Recognition of a DUF6527 family protein by a small designed binder

The target is a DUF6527 family protein from Alphaproteobacteria, and the sequence shown may be only one domain of it. The binder is a minibinder of 92 residues. The complexes and the judgements of binding described here are computed by structure prediction, and nothing has been measured in the lab.

Target sequence: MKFTPVFRSILVSLRLVSRPDLTVRRAVEQPASKDLVGGEIVIVGEKTQLKWAVLKCPGGCGNIMRLPLRDRASPRWSVTADWLGRATATPSVHQKNACRAHYWIKRGRVVWCEDSWCGPSNGTHA
Starting binder sequence: MEAKVKISIYHKGKIRIKTIKVKGENMDEVLDEIFKEYDKIFDEIDDPNLRLKATIYMEDGKIYYVDDPNQFVLLDEKGNIKYEQQKIHADV

Computed backbone of the complex, before any changes:
Amino acid sequence: MKFTPVFRSILVSLRLVSRPDLTVRRAVEQPASKDLVGGEIVIVGEKTQLKWAVLKCPGGCGNIMRLPLRDRASPRWSVTADWLGRATATPSVHQKNACRAHYWIKRGRVVWCEDSWCGPSNGTHA
Amino acid sequence: MEAKVKISIYHKGKIRIKTIKVKGENMDEVLDEIFKEYDKIFDEIDDPNLRLKATIYMEDGKIYYVDDPNQFVLLDEKGNIKYEQQKIHADV
């Protein structure tokens, strides 16, 4: 079943669901970096051959993450969307340099790990 | 800015070099073009163990190396490694 951003937005406006941190958009080809927006994770490829999950770092540093979805990639991620387009990614994402963001993506929420330098409790990419 | 990019294609124990020229207003746009080329190569070669690496020769003499899509390294003029790029790790 295809999700719709409009339907999700209506439910959020009515306070029936929380506004998600990350929602899925699908594309056959990689999006241009300039067209990436915060709060989206773009699943690139066709259903039979997923290539990348592309997102801006949820900590706000502007870094672009390209998580390999390819079957034999190392490391490899799996990204799914629920009926409202809320993203879940497995495993966690750990930026080992720069902003050192460390987080899980679970049903559209960014769940920050304790060792992350950024997140809601830290509030910055200082 | 313009860059010459040498893509190293690791396929069945052999290395092949593909050279392309890319243009972009910044490094992000240069990387966009490189990953478009990566996708073409992944589509053309049916090998699940295919690995791609890239060396980026900028007009100003700077050289960048991309070993992993989220891990790239600035090299200085002498070829020594400088780290200023992101490095992503999967933690289970």

The starting design meets the target with its first helix, two loops and its last strand. On the helix, D32 forms a salt bridge with target R66 and hydrogen bonds with S33, F35 and F42 pack on W52, and D43 pairs with K51. The loop residues P48 and N49 meet R72, while P69 and N70 lie near W52, P68 and R66. The last strand runs beside a target strand: the backbones of K87, H89 and D91 hydrogen-bond with those of K96, H94 and S92, and I88 packs on M65, W77 and Q95. This is the first working design.

The first round tries D39W+N70D+D91Y. D39, on the helix, hydrogen-bonds with Q30 and W52. N70's side chain bonds to the backbone of R66, and D91 adds hydrogen bonds with H94 and H102 to its backbone pairing. Adding these substitutions to the binder should make binding much weaker, so the starting design is kept. The model finds no pose it trusts, leaving no new contacts to interpret. Exchanging two small acids for bulky aromatics is a plausible cost, but the three changes are not separated.

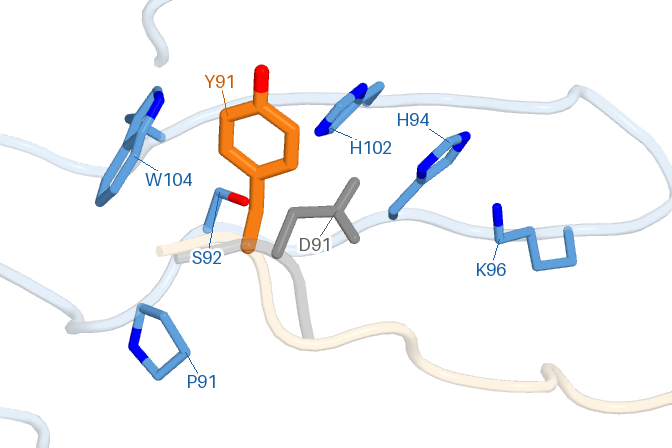
Close-up of D91Y, with the old side chain in gray, the new one in orange and target residues, including S92, H94 and H102, in blue. Throughout, dashed lines are the polar contacts of just the one model drawn; the text follows the consensus of the predictions, so the two can differ.

The next round places proline at two positions, D32P+I88P, one on the helix at R66 and S33, the other in the last strand against M65, W77 and Q95. Predicted affinity for the target is worsened, and the working design stands. P32 only grazes its neighbors, with no salt bridge or hydrogen bond, while P88 still packs on M65 and W77. Proline has no charge to offer R66, which probably accounts for part of the loss.

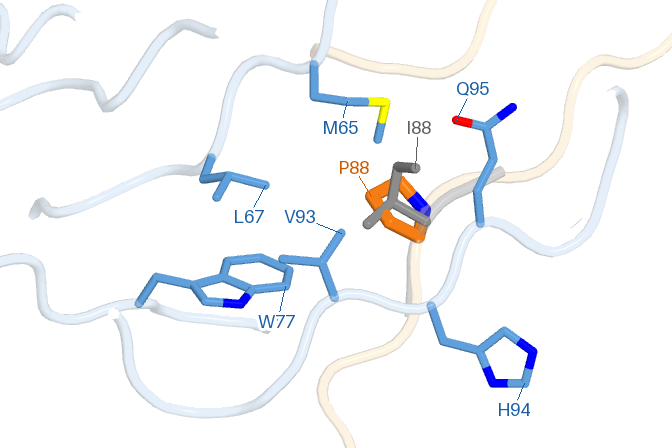
Close-up of I88P, with target residues M65, L67, W77 and Q95 among those drawn.

P69N+H89E comes next. P69 is a loop residue packed on W52 and P68; H89 pairs with the backbone of H94 and packs on K96. Against the target, this entry is a large predicted improvement on the running best, and it becomes the working design. N69's side chain now hydrogen-bonds to the backbone of S74, and E89 keeps both of its predecessor's contacts. The new hydrogen bond may help, as may a negative charge beside K96, but the contacts neither separate the two nor explain so large a gain.

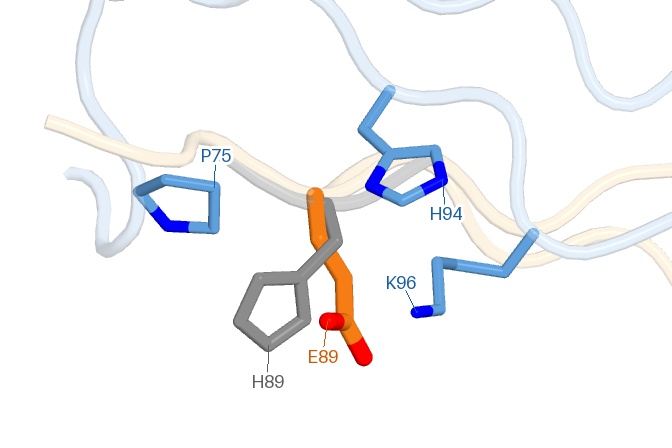
Close-up of H89E, with target residues P75, H94 and K96.

The following round is D32S+R51D+Q85S. D32 still holds R66 and S33, R51's side chain hydrogen-bonds to the backbone of R72, and Q85 uses its own backbone to bond with N97. In simulations of the complex, this variant is predicted to bind far less favorably than the running best, which is retained. S32 reaches only the backbone of P31, D51 has no lasting contact, and S85 merely grazes the target. Serine is uncharged and cannot replace the salt bridge to R66, a likely contributor.

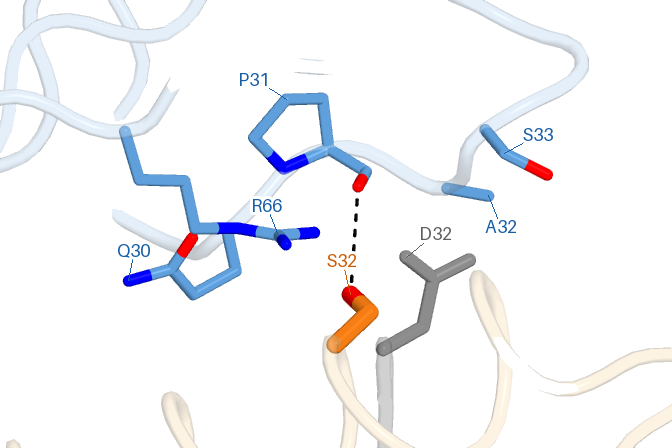
Close-up of D32S, with target residues Q30, P31, A32, S33 and R66.

D68F+K87G pairs a loop residue that lightly touches W52 and P68 with a strand residue that packs on K96 and makes backbone hydrogen bonds to K96 and N97. As far as binding the target goes, the pair is predicted to be strongly detrimental, and it is dropped. F68 finds no stable partner. G87 keeps its backbone pairing with K96 but loses the backbone bond to N97. It also loses the packing, as expected of a residue with no side chain. N69 gives up its hydrogen bond to S74 as well.

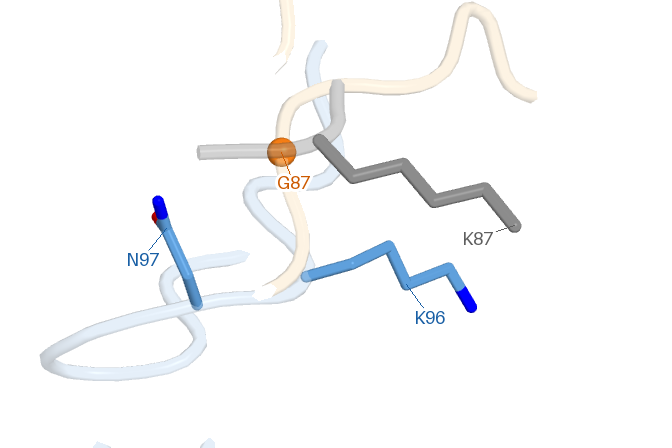
Close-up of K87G, with target residues K96 and N97.

L31E+F42E+K87H changes two helix residues and revisits the strand. L31 brushes R66, F42 packs on W52 and R70, and K87 has the contacts just described. Engineered into the running best, the set is predicted to loosen binding greatly, and the working design is unchanged. No reliable pose emerges. Glutamate lacks the aromatic surface that F42 offers W52, which may be one cause among the three.

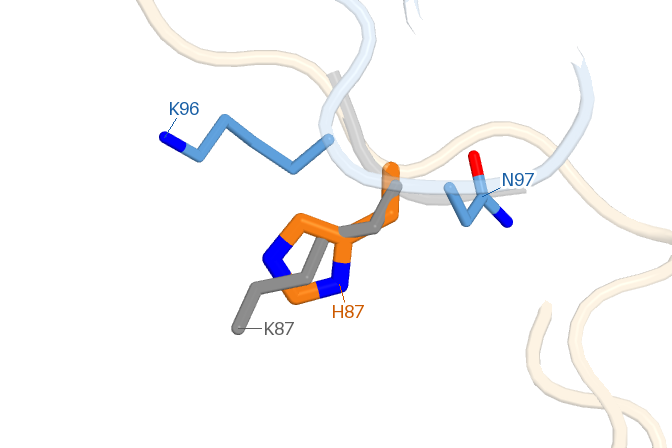
Close-up of K87H, with target residues K96 and N97.

D68E+E84L follows. D68 touches W52 and P68 lightly, and E84, on the last strand, bonds through its backbone to N97. Adding the pair should make binding no different, and the working design is kept. E68 still brushes W52; L84 loses the hydrogen bond and only skims K96 and N97. D68E preserves the negative charge, which fits the small effect.

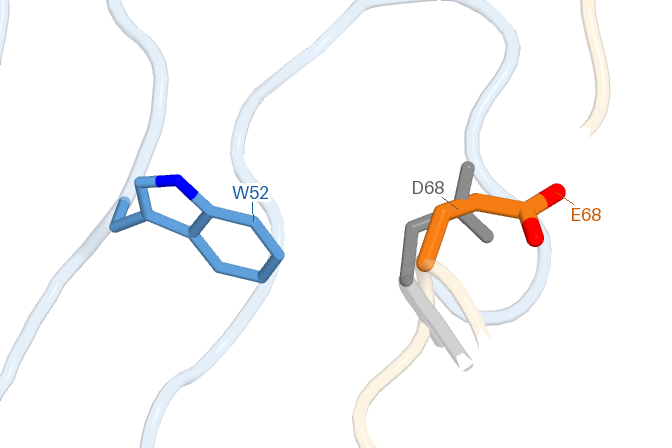
Close-up of D68E, with target residue W52.

N69L+D91F exchanges two polar loop residues: N69, bonded to the backbone of S74, and D91, bonded to S92, H94 and H102. Predicted affinity is worsened, so neither is carried forward. L69 packs on P68, A73 and S74. F91 keeps the backbone pairing with S92 and packs on both histidines, but no longer hydrogen-bonds with them. Its nonpolar side chain cannot do so, which may explain the loss.

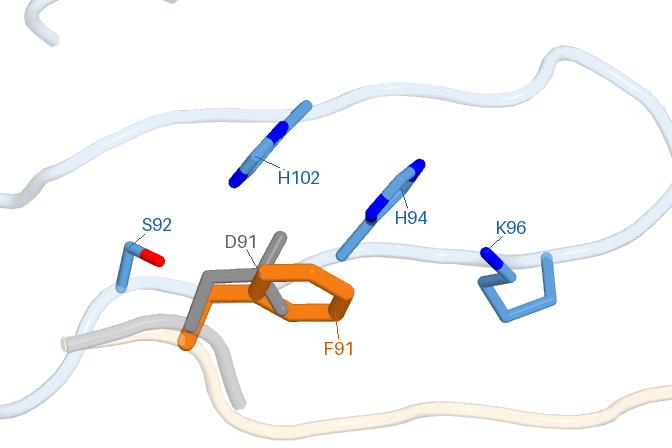
Close-up of D91F, with target residues S92, H94, K96 and H102.

K87H+I88V+D91E alters three residues near the end of the last strand. K87 and D91 have their earlier contacts, and I88 packs on M65, L67 and W77. Against the target, this entry is a predicted regression from the running best, which remains in place. The whole pose shifts: H87 grazes W117, while V88 and E91 have no steady contact. E91 keeps the acid's charge, so charge alone does not seem to secure this position, but the shift hides which substitution is responsible.

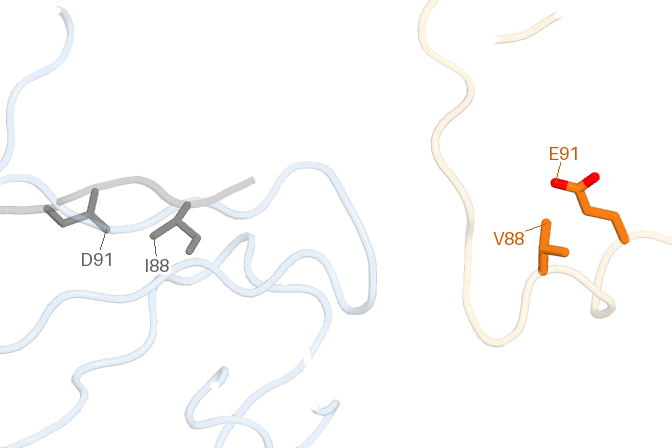
Close-up of I88V and D91E, with the old binder laid onto the new pose and no target residue near enough to be drawn.

D68V+N69Y+N70M makes one loop more hydrophobic. D68 and N70 touch the target only lightly, and N69 bonds to the backbone of S74. In simulations, the variant is expected to bind far less favorably than the running best, and it is set aside. Yet V68 packs on W52, M70 packs on R66, and Y69 keeps the hydrogen bond while packing on P68, S74 and P75. These contacts do not explain the loss.

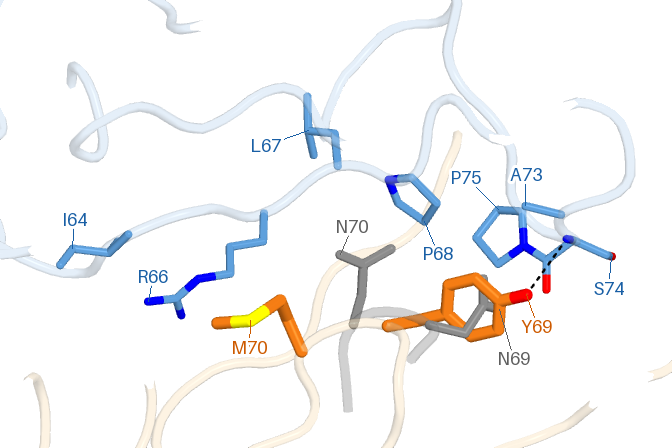
Close-up of N69Y and N70M, with target residues R66, P68, S74 and P75 among those drawn.

K87N+E89H returns to the strand, where both residues pair with the target's backbone and pack on K96. For binding the target, the pair is predicted to be neutral, and the working design stays as it is. N87 keeps its backbone bonds to K96 and N97 but not its packing; H89 keeps both contacts. The surviving backbone pairing probably explains the tolerance.

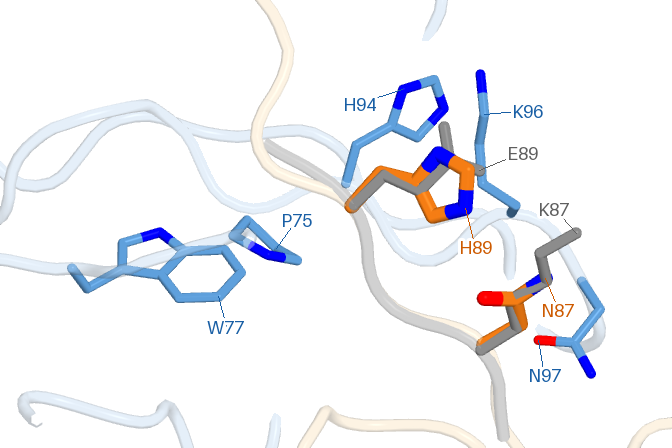
Close-up of E89H and K87N, with target residues H94, K96 and N97 among those drawn.

F35Q+L50K affects the helix, where F35 packs on W52 and R66, and a loop, where L50 skims R70. Engineered into the running best, the pair is predicted to loosen binding severely, and it is not adopted. The model offers no trustworthy pose. Glutamine has no aromatic ring to set against W52, and K50 brings positive charge near R70; either could contribute.

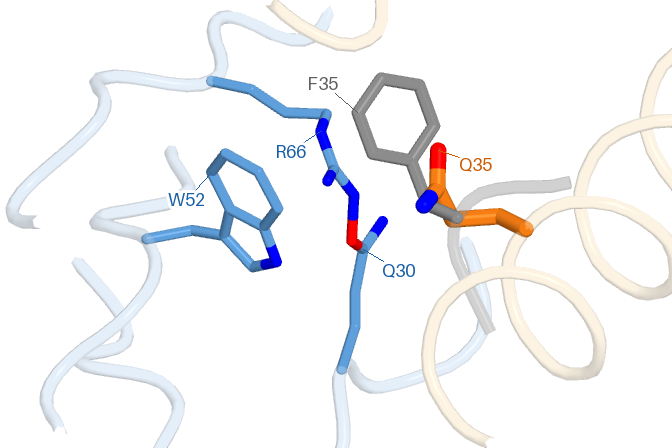
Close-up of F35Q, with target residues Q30, W52 and R66.

D28Y+D91L removes two acids. D28 lightly touches S33, I64 and R66, and D91 holds S92, H94 and H102. Adding the pair should make binding much weaker, so the working design persists. Again there is no dependable pose. Leucine cannot hydrogen-bond with the histidines through its side chain, a likely part of the problem.

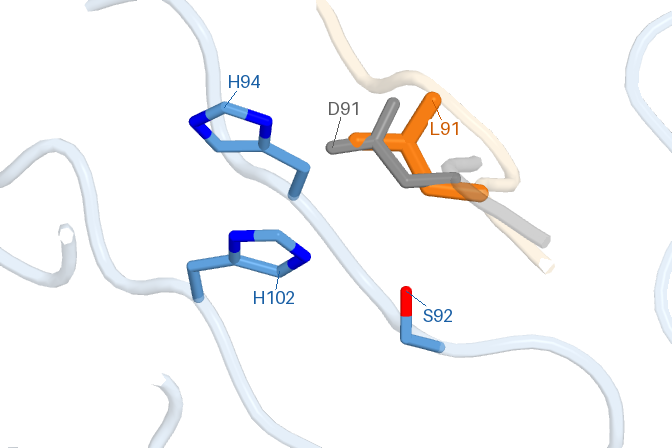
Close-up of D91L, with target residues S92, H94 and H102.

D32N+D68Y tests a near match for D32, the partner of R66 and S33, alongside a change at the lightly placed D68. Predicted affinity for the target is worsened by a wide margin, and D32 and D68 are kept. N32 hydrogen-bonds with R66 and the backbone of P31, while Y68 only brushes W52 and P68. Asparagine is similar in size to aspartate but neutral, so the lost salt bridge is a reasonable suspect.

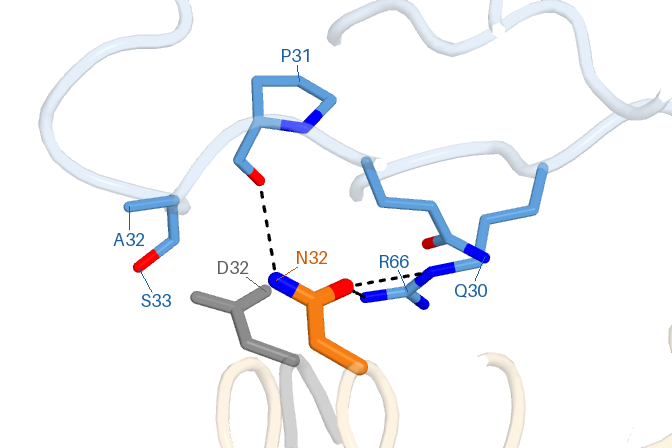
Close-up of D32N, with target residues Q30, P31, A32, S33 and R66.

V22I+N69L joins a strand residue with no steady target contact to the loop residue bonded to S74's backbone. Against the target, this entry is predicted to bring no change from the running best, which is kept. I22 remains without contact, and L69 packs on P68, A73 and S74. That packing may offset the lost hydrogen bond. It also suggests that D91F, rather than N69L, was the costlier half of their earlier pairing.

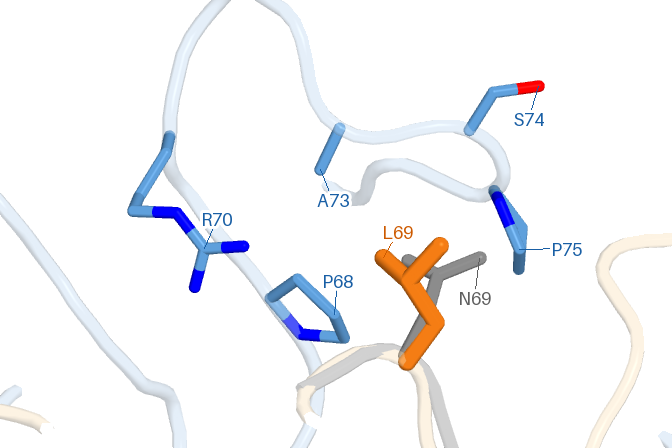
Close-up of N69L, with target residues P68, R70, A73, S74 and P75.

E29D+R51M+Q86Y changes E29, which grazes K34; R51, whose side chain bonds to the backbone of R72; and Q86, whose side chain bonds to the backbone of I64. In simulations, the variant is predicted to bind less favorably than the running best and is not kept. D29 and M51 lack steady contacts, and Y86 only skims R66, Q95 and N97. The loss of two hydrogen bonds without firm replacements may be the reason.

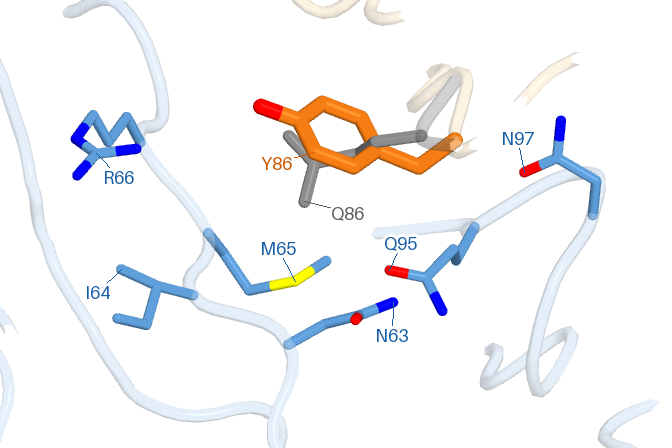
Close-up of Q86Y, with target residues I64, R66, Q95 and N97 among those drawn.

N49D+E84L+Q86L combines a loop residue that barely meets R72 with two strand residues, E84 bonded through its backbone to N97 and Q86 through its side chain to the backbone of I64. As far as binding goes, the set is predicted to be beneficial, and it becomes the working design. D49 forms a salt bridge with R72, L84 packs on N97, and L86 packs on N63 and Q95. Opposite charges at R72 offer a simple partial explanation. E84L was predicted to make no difference alongside D68E, so N49D and Q86L seem likelier sources of the gain, though they are not separated.

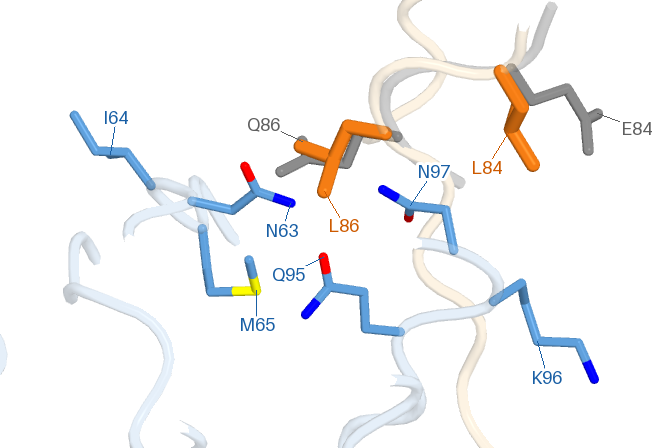
Close-up of Q86L and E84L, with target residues N63, Q95, K96 and N97 among those drawn.

This last working design is the best overall. It carries N49D, P69N, E84L, Q86L and H89E, and is predicted to bind far better than the start.

Final binder sequence: MEAKVKISIYHKGKIRIKTIKVKGENMDEVLDEIFKEYDKIFDEIDDPDLRLKATIYMEDGKIYYVDDNNQFVLLDEKGNIKYLQLKIEADV

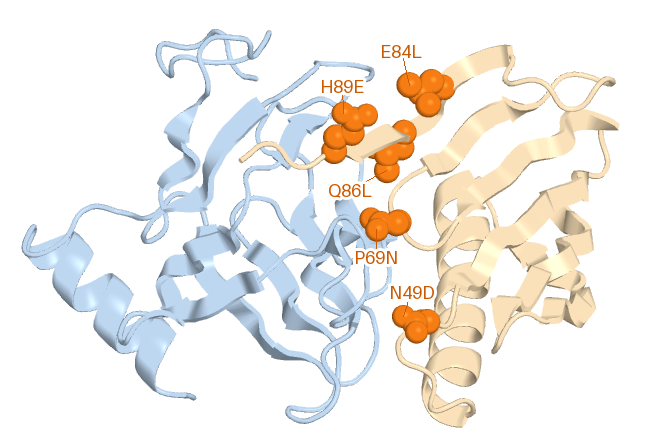
The whole complex, with the target in pale blue, the binder in pale orange and the side chains that differ from the start as orange spheres.

The predictions favor a binder that answers this target's positive patch with acids. Aspartate at 32 faces R66 and S33, and proline, serine and asparagine there all appear in losing sets. Aspartate at 49 suits R72. At 68, aspartate or glutamate is tolerated, whereas phenylalanine, valine and tyrosine accompany large losses. Aromatic residues at 35 and 42 suit W52, and polar or charged replacements are best avoided.

Along the last strand, backbone pairing with K96, H94 and S92 appears central. Position 87 accepts asparagine, but glycine and histidine occur only in losing sets. Isoleucine at 88 fills a hydrophobic site; proline and valine fare poorly in company. Leucine at 86 looks better than tyrosine, and 89 accepts glutamate or histidine. Aspartate at 91 is the safest choice, since tyrosine, phenylalanine, glutamate and leucine all sit in losing sets. In the loop, 69 takes asparagine or leucine. Because every round combined substitutions, these remain preferences, not proofs.